The target is an S1/P1 nuclease from Chromobacteriaceae: MKKALALLLSAAFAASSAQALAWGQEGHRITGYIAQQLLSAKAKAEVAKLVPNADFAQLALYMDQHKQDLKQTLPGSDQWHYNDEPVCSGVTEDECPDGNCASNQIDHYRKVLADRAASKADRAQALTFLIHMVGDIHQPLHAADNLDRGGNDFKVQLPGSKKVSNLHSVWDTALVQQELNGANEKAWAASDLQRYQRNVAGWQGGGVMDWVHESNQYARADVYGPLAGFSCGASPSTPVYLDNTYLRAGGLLVDQQLAKAGARIAAVINQALN

The starting design is a 72-residue minibinder: SAFADKIEDLLDKMEEALEAQDKGKDEGGAAAKAKYDDLRAQLKDALENGEPETPKDRPHAIFIYYLFFGNE

Backbone model:
Amino acid sequence: MKKALALLLSAAFAASSAQALAWGQEGHRITGYIAQQLLSAKAKAEVAKLVPNADFAQLALYMDQHKQDLKQTLPGSDQWHYNDEPVCSGVTEDECPDGNCASNQIDHYRKVLADRAASKADRAQALTFLIHMVGDIHQPLHAADNLDRGGNDFKVQLPGSKKVSNLHSVWDTALVQQELNGANEKAWAASDLQRYQRNVAGWQGGGVMDWVHESNQYARADVYGPLAGFSCGASPSTPVYLDNTYLRAGGLLVDQQLAKAGARIAAVINQALN
Amino acid sequence: SAFADKIEDLLDKMEEALEAQDKGKDEGGAAAKAKYDDLRAQLKDALENGEPETPKDRPHAIFIYYLFFGNE
Repeated sequence: MKKALALLLSAAFAASSAQALAWGQEGHRITGYIAQQLLSAKAKAEVAKLVPNADFAQLALYMDQHKQDLKQTLPGSDQWHYNDEPVCSGVTEDECPDGNCASNQIDHYRKVLADRAASKADRAQALTFLIHMVGDIHQPLHAADNLDRGGNDFKVQLPGSKKVSNLHSVWDTALVQQELNGANEKAWAASDLQRYQRNVAGWQGGGVMDWVHESNQYARADVYGPLAGFSCGASPSTPVYLDNTYLRAGGLLVDQQLAKAGARIAAVINQALN
Repeated sequence: SAFADKIEDLLDKMEEALEAQDKGKDEGGAAAKAKYDDLRAQLKDALENGEPETPKDRPHAIFIYYLFFGNE
């Protein structure tokens, strides 16, 4: 009946409140382009069976685009975008309430994708979720928190702007847009594949919690550590100016983290579909 | 459920049609493409007009619709 699909078509509403997490759309698309180019021949063939003519850049956006629907049908899924790990005391195993964190759900959906007895619908969803969630844990503020909602409450000001922004959105979007500079996202991905080709094998080692630990360390050292007025558990009362030195260093880290994310998405998928 | 089974059957047949398209040349490839397009239309109809039976059916239908028709 049209009622079953009417729920599908009515999903376009403006939900305002939950901290949107992740890279912005540009960052996610870039990780998708990189990962898709690094698929093994076996994984490429298996992906084609699940999602014909798959576009990983489009799949990378699904969990954000459908966040409200997913929150209703998969309770707790709004928390699968991050590991809310303390930036000052470091990663702990206690930051996965009821299994609702990115690392735990990545481990779960790797198993679903690998399970040839699972339905095509379940396996295609697992693929789609893995692309997004592995991407998310490479944004340093998705693996760190300073009691500021991953930097959302940390007010900042960018050069040449009087508008107040927040630390989280700078790392999600502004730094990616700075590095993209209006260029083509596929061209960025191709450039990263050439630049980092010797790093890929090394980056694909380790496990999801190693990647969370790495991102948390970047958040401490490179996101928060350089900021005037940073202190553990507190946000400055006035906006912190982000100078060009901060933004240049941040842009380099964002570029590397998107490349790592793409390489590790591919490693997860290649291994699950082996 | 009958709803879920129909969706999976259509997905299986679409996979078979794509494999035939990849292996076929000239007329064989065109016929396989036409079969895929017909099966894709049947999938859309099943998702739009089918009757979900279990709590899992709706989230699957939403997701499958996104995968195949999200840009339409």

Every structure and binding outcome here is computed with a model, and none is measured.

The binder rests on the target through helices 1 and 3. On helix 1, E8 hydrogen-bonds to the backbone of target K120 and A121, D12 and E15 form salt bridges with K120, and L18 lies against target P52. On helix 3, H60 hydrogen-bonds to target D122, and F63 nestles among target Y62, A124, Q125 and T128. Binder I64, L67 and F68 meet target A121, V51 and P52 respectively, while Y66 reaches target Q58, Y62, Q65 and H66.

All substitutions are in the binder. Each variant is compared with the parent sequence, meaning the best design so far.

If Y36F+L67M were made, would you expect a stronger or weaker binder?

Result: Weaker, by prediction. Y36 on helix 2 only grazes target P52, while L67 sits against V51. The variant has no reliable placement on the target. Losing a hydroxyl or exchanging branched leucine for flexible methionine could disturb packing, but the effects cannot be separated.

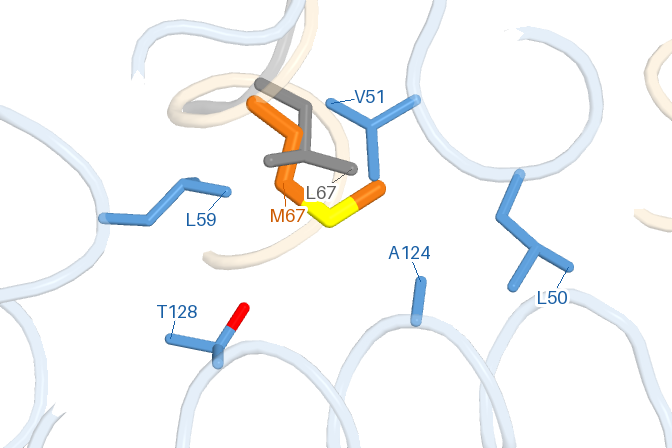
L67M near target V51, L59 and A124, with the old side chain gray, the new one orange and target residues blue. In every panel, a dashed line is a polar contact in that particular model; the text counts only contacts that most of the models share.

How does E15D+L18F stack up against the parent sequence?

Result: Behind it in predicted binding. The parent's E15 touches target K49 and pairs with K120, and L18 covers P52. No dependable pose emerges afterwards. Aspartate keeps the charge but may fall short of the lysine, and the larger phenylalanine may also contribute.

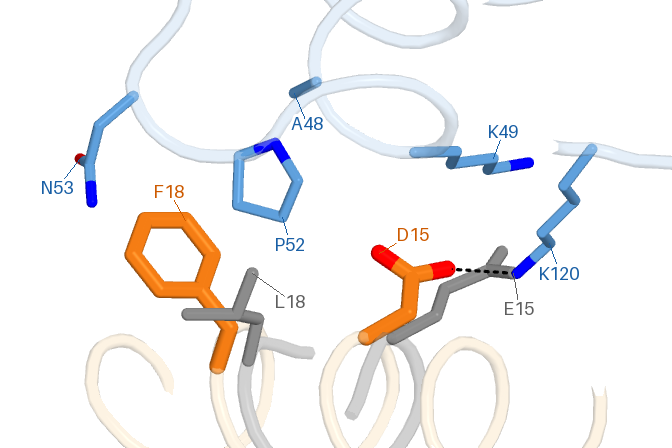
E15D+L18F with target K49, P52 and K120.

Is complex formation favoured or disfavoured by Y66F?

Result: Neither; it is predicted to be about the same. Removing the hydroxyl costs hydrogen bonds to target Q65 and the Q58 backbone, and the H66 contact also goes. The ring still lies against Y62, suggesting that this packing matters more than the polar bonds.

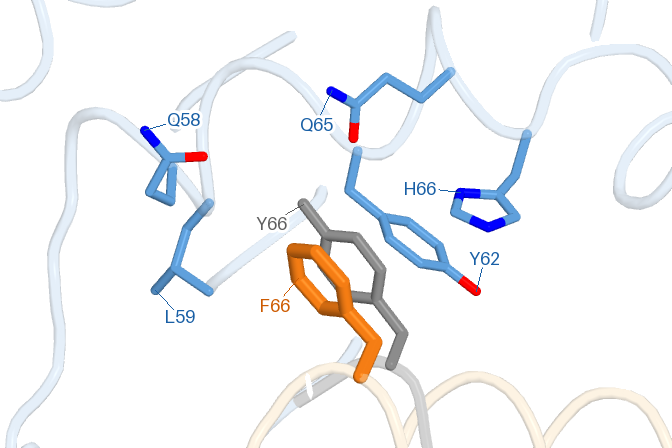
Y66F with target Q58, Y62, Q65 and H66.

Is E48W+Y66S a gain or a loss for binding?

Result: A predicted loss. E48 on helix 2 has no lasting target contact in this parent, and the variant cannot be placed with confidence. Serine is probably too small to cover target Y62 as the ring does, though the bulky tryptophan may share responsibility.

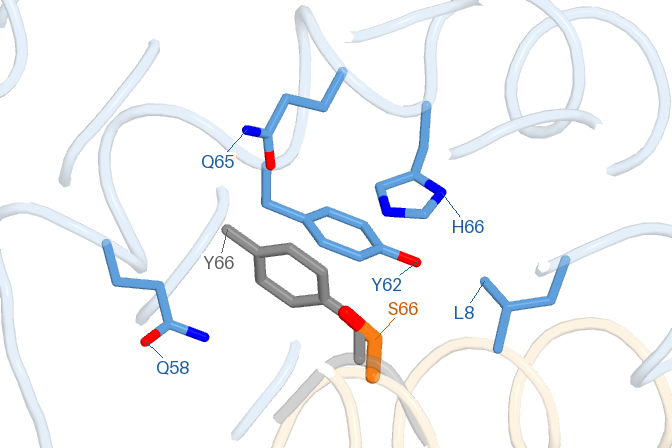
Y66S with target Q58, Y62 and Q65.

What would A61L do to target engagement?

Result: Probably weaken it, the model says. A61 on helix 3 makes no persistent contact with the target, yet leucine leaves the pose uncertain. The contacts offer no explanation; a larger side chain might crowd the binder's own fold.

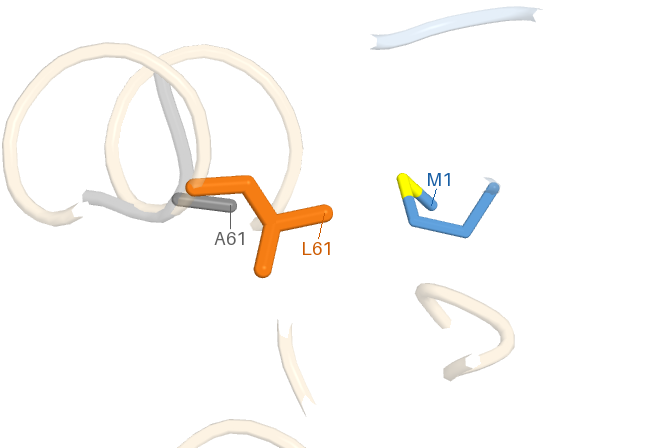
A61L with target M1.

Would L67K make a stronger or weaker binder?

Result: A weaker one, as modelled. Leucine gives target V51 a nonpolar partner, whereas the lysine variant finds no convincing pose. The likely cost is taking a charged group out of water and placing it against a greasy surface.

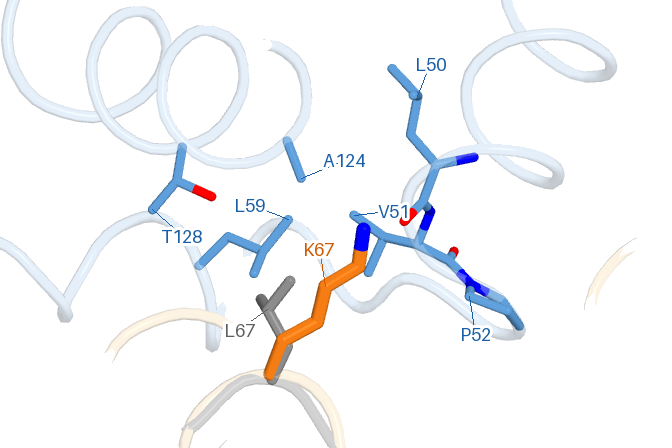
L67K, laid onto the earlier design's pose, with target V51, L59 and A124.

Where does I64L stand against the parent sequence?

Result: Far ahead in predicted binding, and it becomes the new parent. Both side chains touch target A121, and binder R58 gains a contact with target L7. These small differences hardly explain so large a gain. Leucine branches farther from the backbone and suits helices better, which may help helix 3 settle.

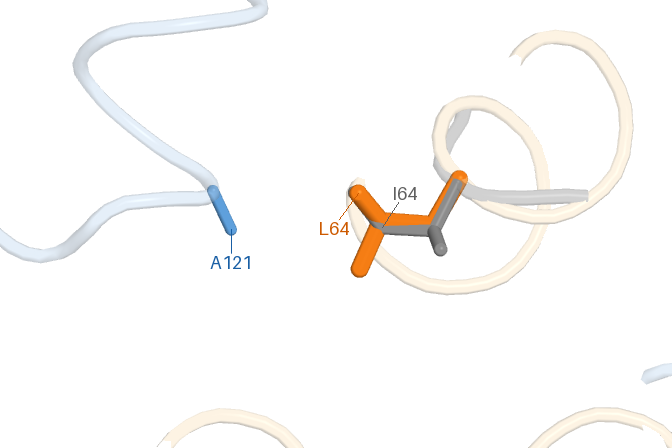
I64L with target A121.

Does R58I+I62P favour or disfavour the complex?

Result: Neither, by prediction, so the parent stays. On helix 3, R58 and I62 both contact target L7, and I62 also meets L8. Their replacements merely brush T73 and Y62 respectively. The contacts do not show why giving up this packing costs so little.

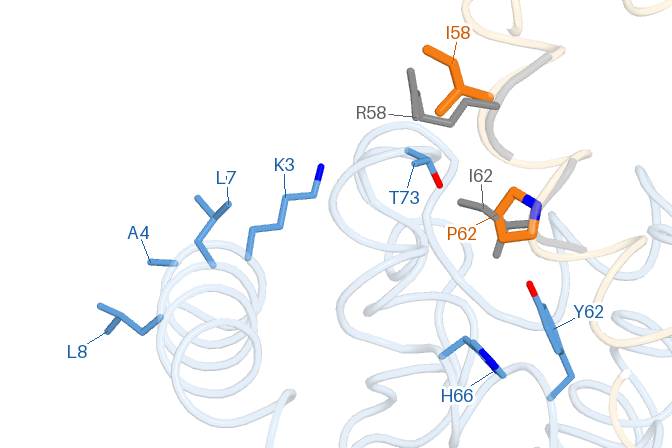
R58I+I62P with target L7, L8, Y62 and T73.

Is I62P by itself a gain or a loss?

Result: A loss, as computed. Proline again trades target L7 and L8 for a glancing touch on Y62. Binder D12 gains packing on target K120, but E15 loses it, and E48 and R58 lose target L5 and L7. Proline lacks the backbone NH that helices use for hydrogen bonding and may distort this one. R58I apparently offsets the cost in the paired variant.

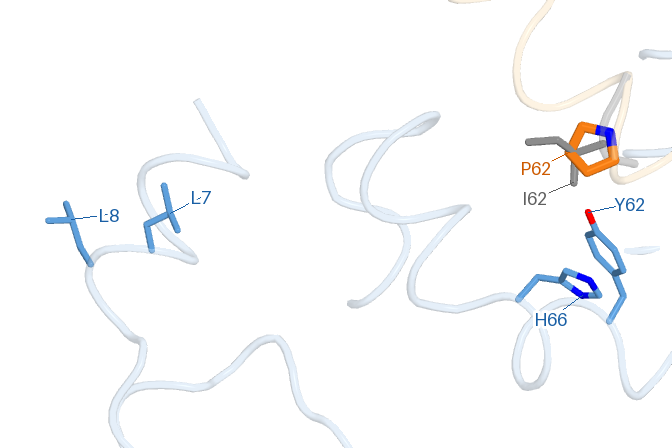
I62P with target L7, L8 and Y62.

How would E48K+Y66F affect target engagement?

Result: It is predicted to weaken. In this parent E48 rests against target L5, a contact lysine does not keep. F66 again retains only Y62, while binder R58 loses target L7, and I62 and Y65 lose L8. Since Y66F alone was neutral in the starting design, the charge reversal is the likelier cause.

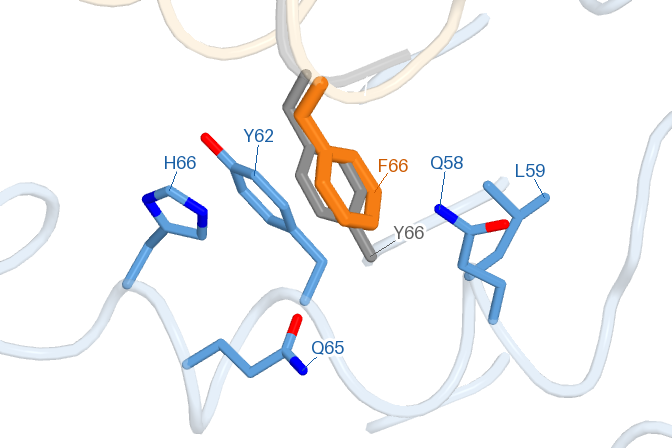
Y66F with target Q58, Y62 and Q65.

With F63L+Y66L, would you expect stronger or weaker binding?

Result: Stronger, by prediction, and both substitutions carry forward. L63 keeps target Y62, Q125 and T128 but lets go of A124. L66 keeps only Y62, giving up the tyrosine's hydrogen bonds. Binder E8 also loses its bond to target A121, and R58 and Y65 lose L7 and L8.

A gain with fewer contacts suggests a more comfortable fit, perhaps from less bulk at position 63, although neither substitution is tested alone.

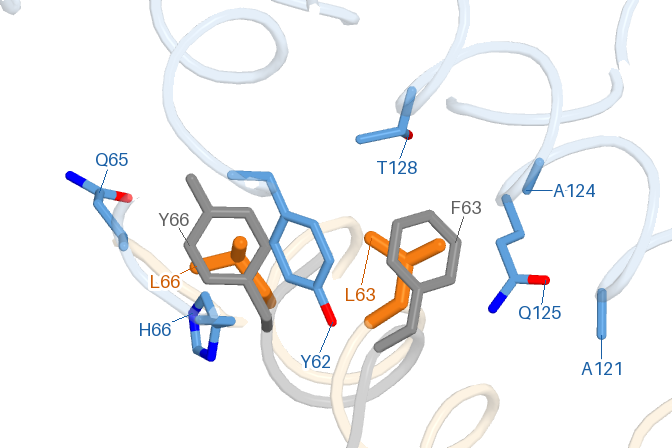
F63L+Y66L with target Y62, A124, Q125 and T128.

How does L64K+L67I compare with the parent sequence?

Result: Far behind in predicted binding. L64 lightly touches target A121 and A124, while lysine holds no contact there. I67 meets V51 as leucine did, but the binder shifts, and both K56 and H60 lose hold of target D122. A charge beside two alanines has no obvious partner and could unseat the helix.

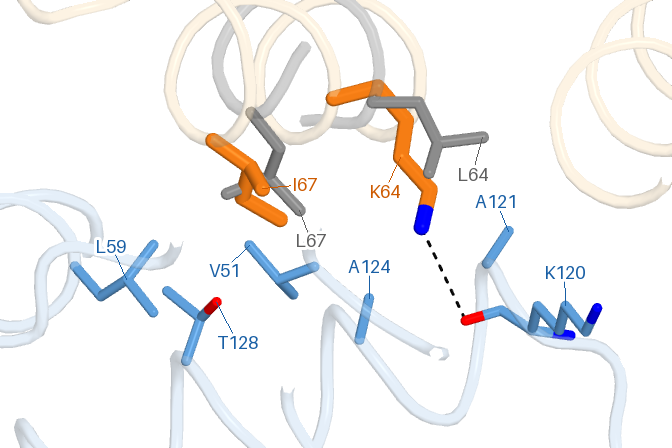
L64K+L67I with target V51, A121 and A124.

Is complex formation favoured or disfavoured by L66Y+L67I?

Result: Strongly favoured in the model, making this the new parent. Where L66 touched only target Y62, tyrosine also packs against Q58 and hydrogen-bonds to Q58 and Q65. I67 stays on V51. Binder E8 regains its bond to target A121, P59 reaches L74, and the L63 backbone bonds to Y62.

The restored ring and reshaped neighbour may seat helix 3 more snugly, though they share the credit. With I67 present here too, L64K looks like the main cause of the previous loss.

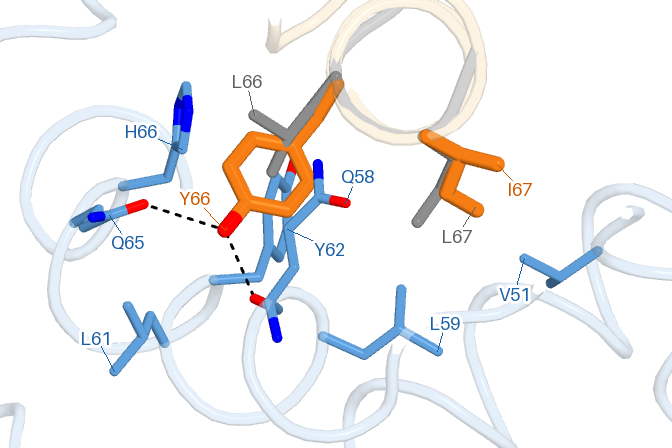
L66Y+L67I, with the old binder laid onto the new pose, beside target V51, Q58, Y62 and Q65.

In this parent, is Y66F a gain or a loss?

Result: A predicted wash, so tyrosine stays. The hydrogen bonds to target Q58 and Q65 disappear, but phenylalanine keeps packing on Q58 and Y62 and adds L59. Once again, the hydroxyl seems dispensable.

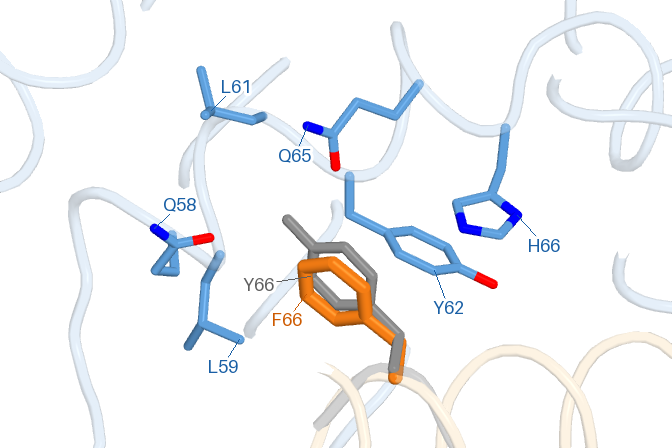
Y66F with target Q58, L59, Y62 and Q65.

What is the consequence of E48A+F68I for target engagement?

Result: Probably weaker engagement, as modelled. Alanine gives up target L5 and only skims A4, while I68 still touches P52. Binder E15 gains a salt bridge with target K49, and L64 and Y66 add packing on A121 and Q65. However, E8 loses its bond to target A121, E15 its packing on K120, and L18 its contact with P52. Either smaller side chain could loosen the fit.

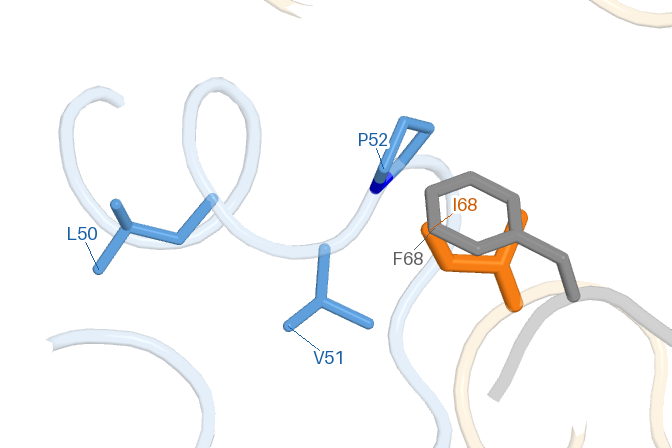
F68I with target L50, V51 and P52.

Would L18Y+E51N give a stronger or weaker binder?

Result: Neither; predicted binding is comparable, and the parent is kept. Y18 preserves the contact with target P52 and adds packing and a hydrogen bond to N53. In a binder loop, N51 drops the faint touch E51 makes on target K2. The new bond may bring little because water can satisfy the same groups.

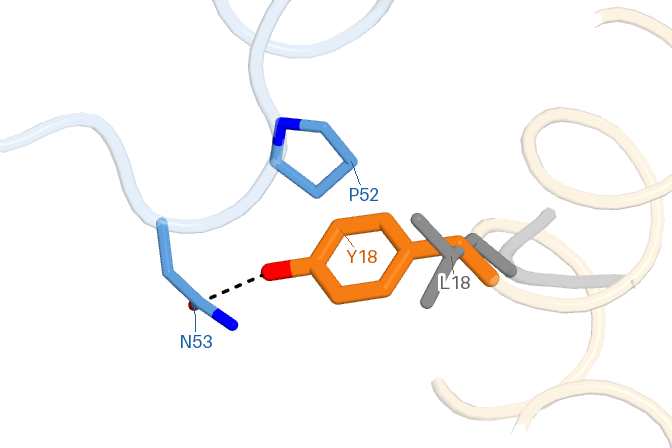
L18Y with target P52 and N53.

How does L47D+R58D measure up to the parent sequence?

Result: Far behind, by prediction. L47 on helix 2 grazes target A4 and L5, and R58 lies against L7 and T73. The variant adopts a different pose, where D47 hydrogen-bonds to target T245 and forms a salt bridge with R248, and D58 has no stable partner. Two new negative charges probably suit the original, largely nonpolar surroundings poorly.

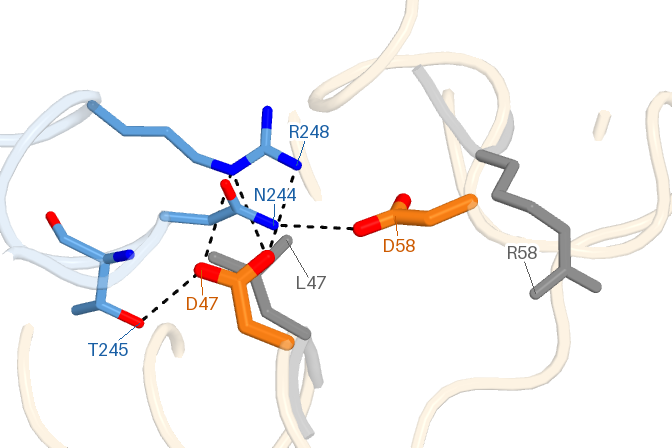
L47D+R58D, with the old binder laid onto the new pose, beside target T245 and R248.

The best design overall carries F63L+I64L+L67I, with tyrosine back at position 66. It has a confidently modelled interface and is predicted to bind far better than the start.

Its sequence is: SAFADKIEDLLDKMEEALEAQDKGKDEGGAAAKAKYDDLRAQLKDALENGEPETPKDRPHAILLYYIFFGNE

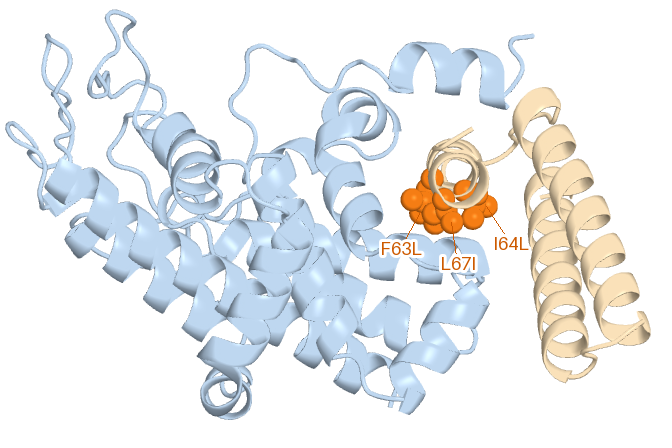
The final complex, with the target pale blue, the binder pale orange and side chains that differ from the start as orange spheres.

For this target, the predictions favor a closely fitted, mostly nonpolar helix 3. That means leucine at binder position 63 against target Y62, Q125 and T128, leucine at 64 near A121, and a branched hydrophobic residue at 67 against V51. Position 66 needs enough bulk to cover target Y62, with tyrosine and phenylalanine about equal. F68 and a leucine or tyrosine at 18 cover target P52.

Polar contacts border this patch in the best model: binder E8, D12 and E15 gather around target K120, and K56 and H60 hold D122. E48 is worth keeping too, since every variant replacing it fares worse, though always alongside another substitution.

The predictions argue against lysine at 64 or 67, leucine at 61, proline alone at 62, and aspartates at 47 and 58 together. They reward subtle changes in side-chain shape on helix 3, while an extra hydrogen bond offers no assured gain.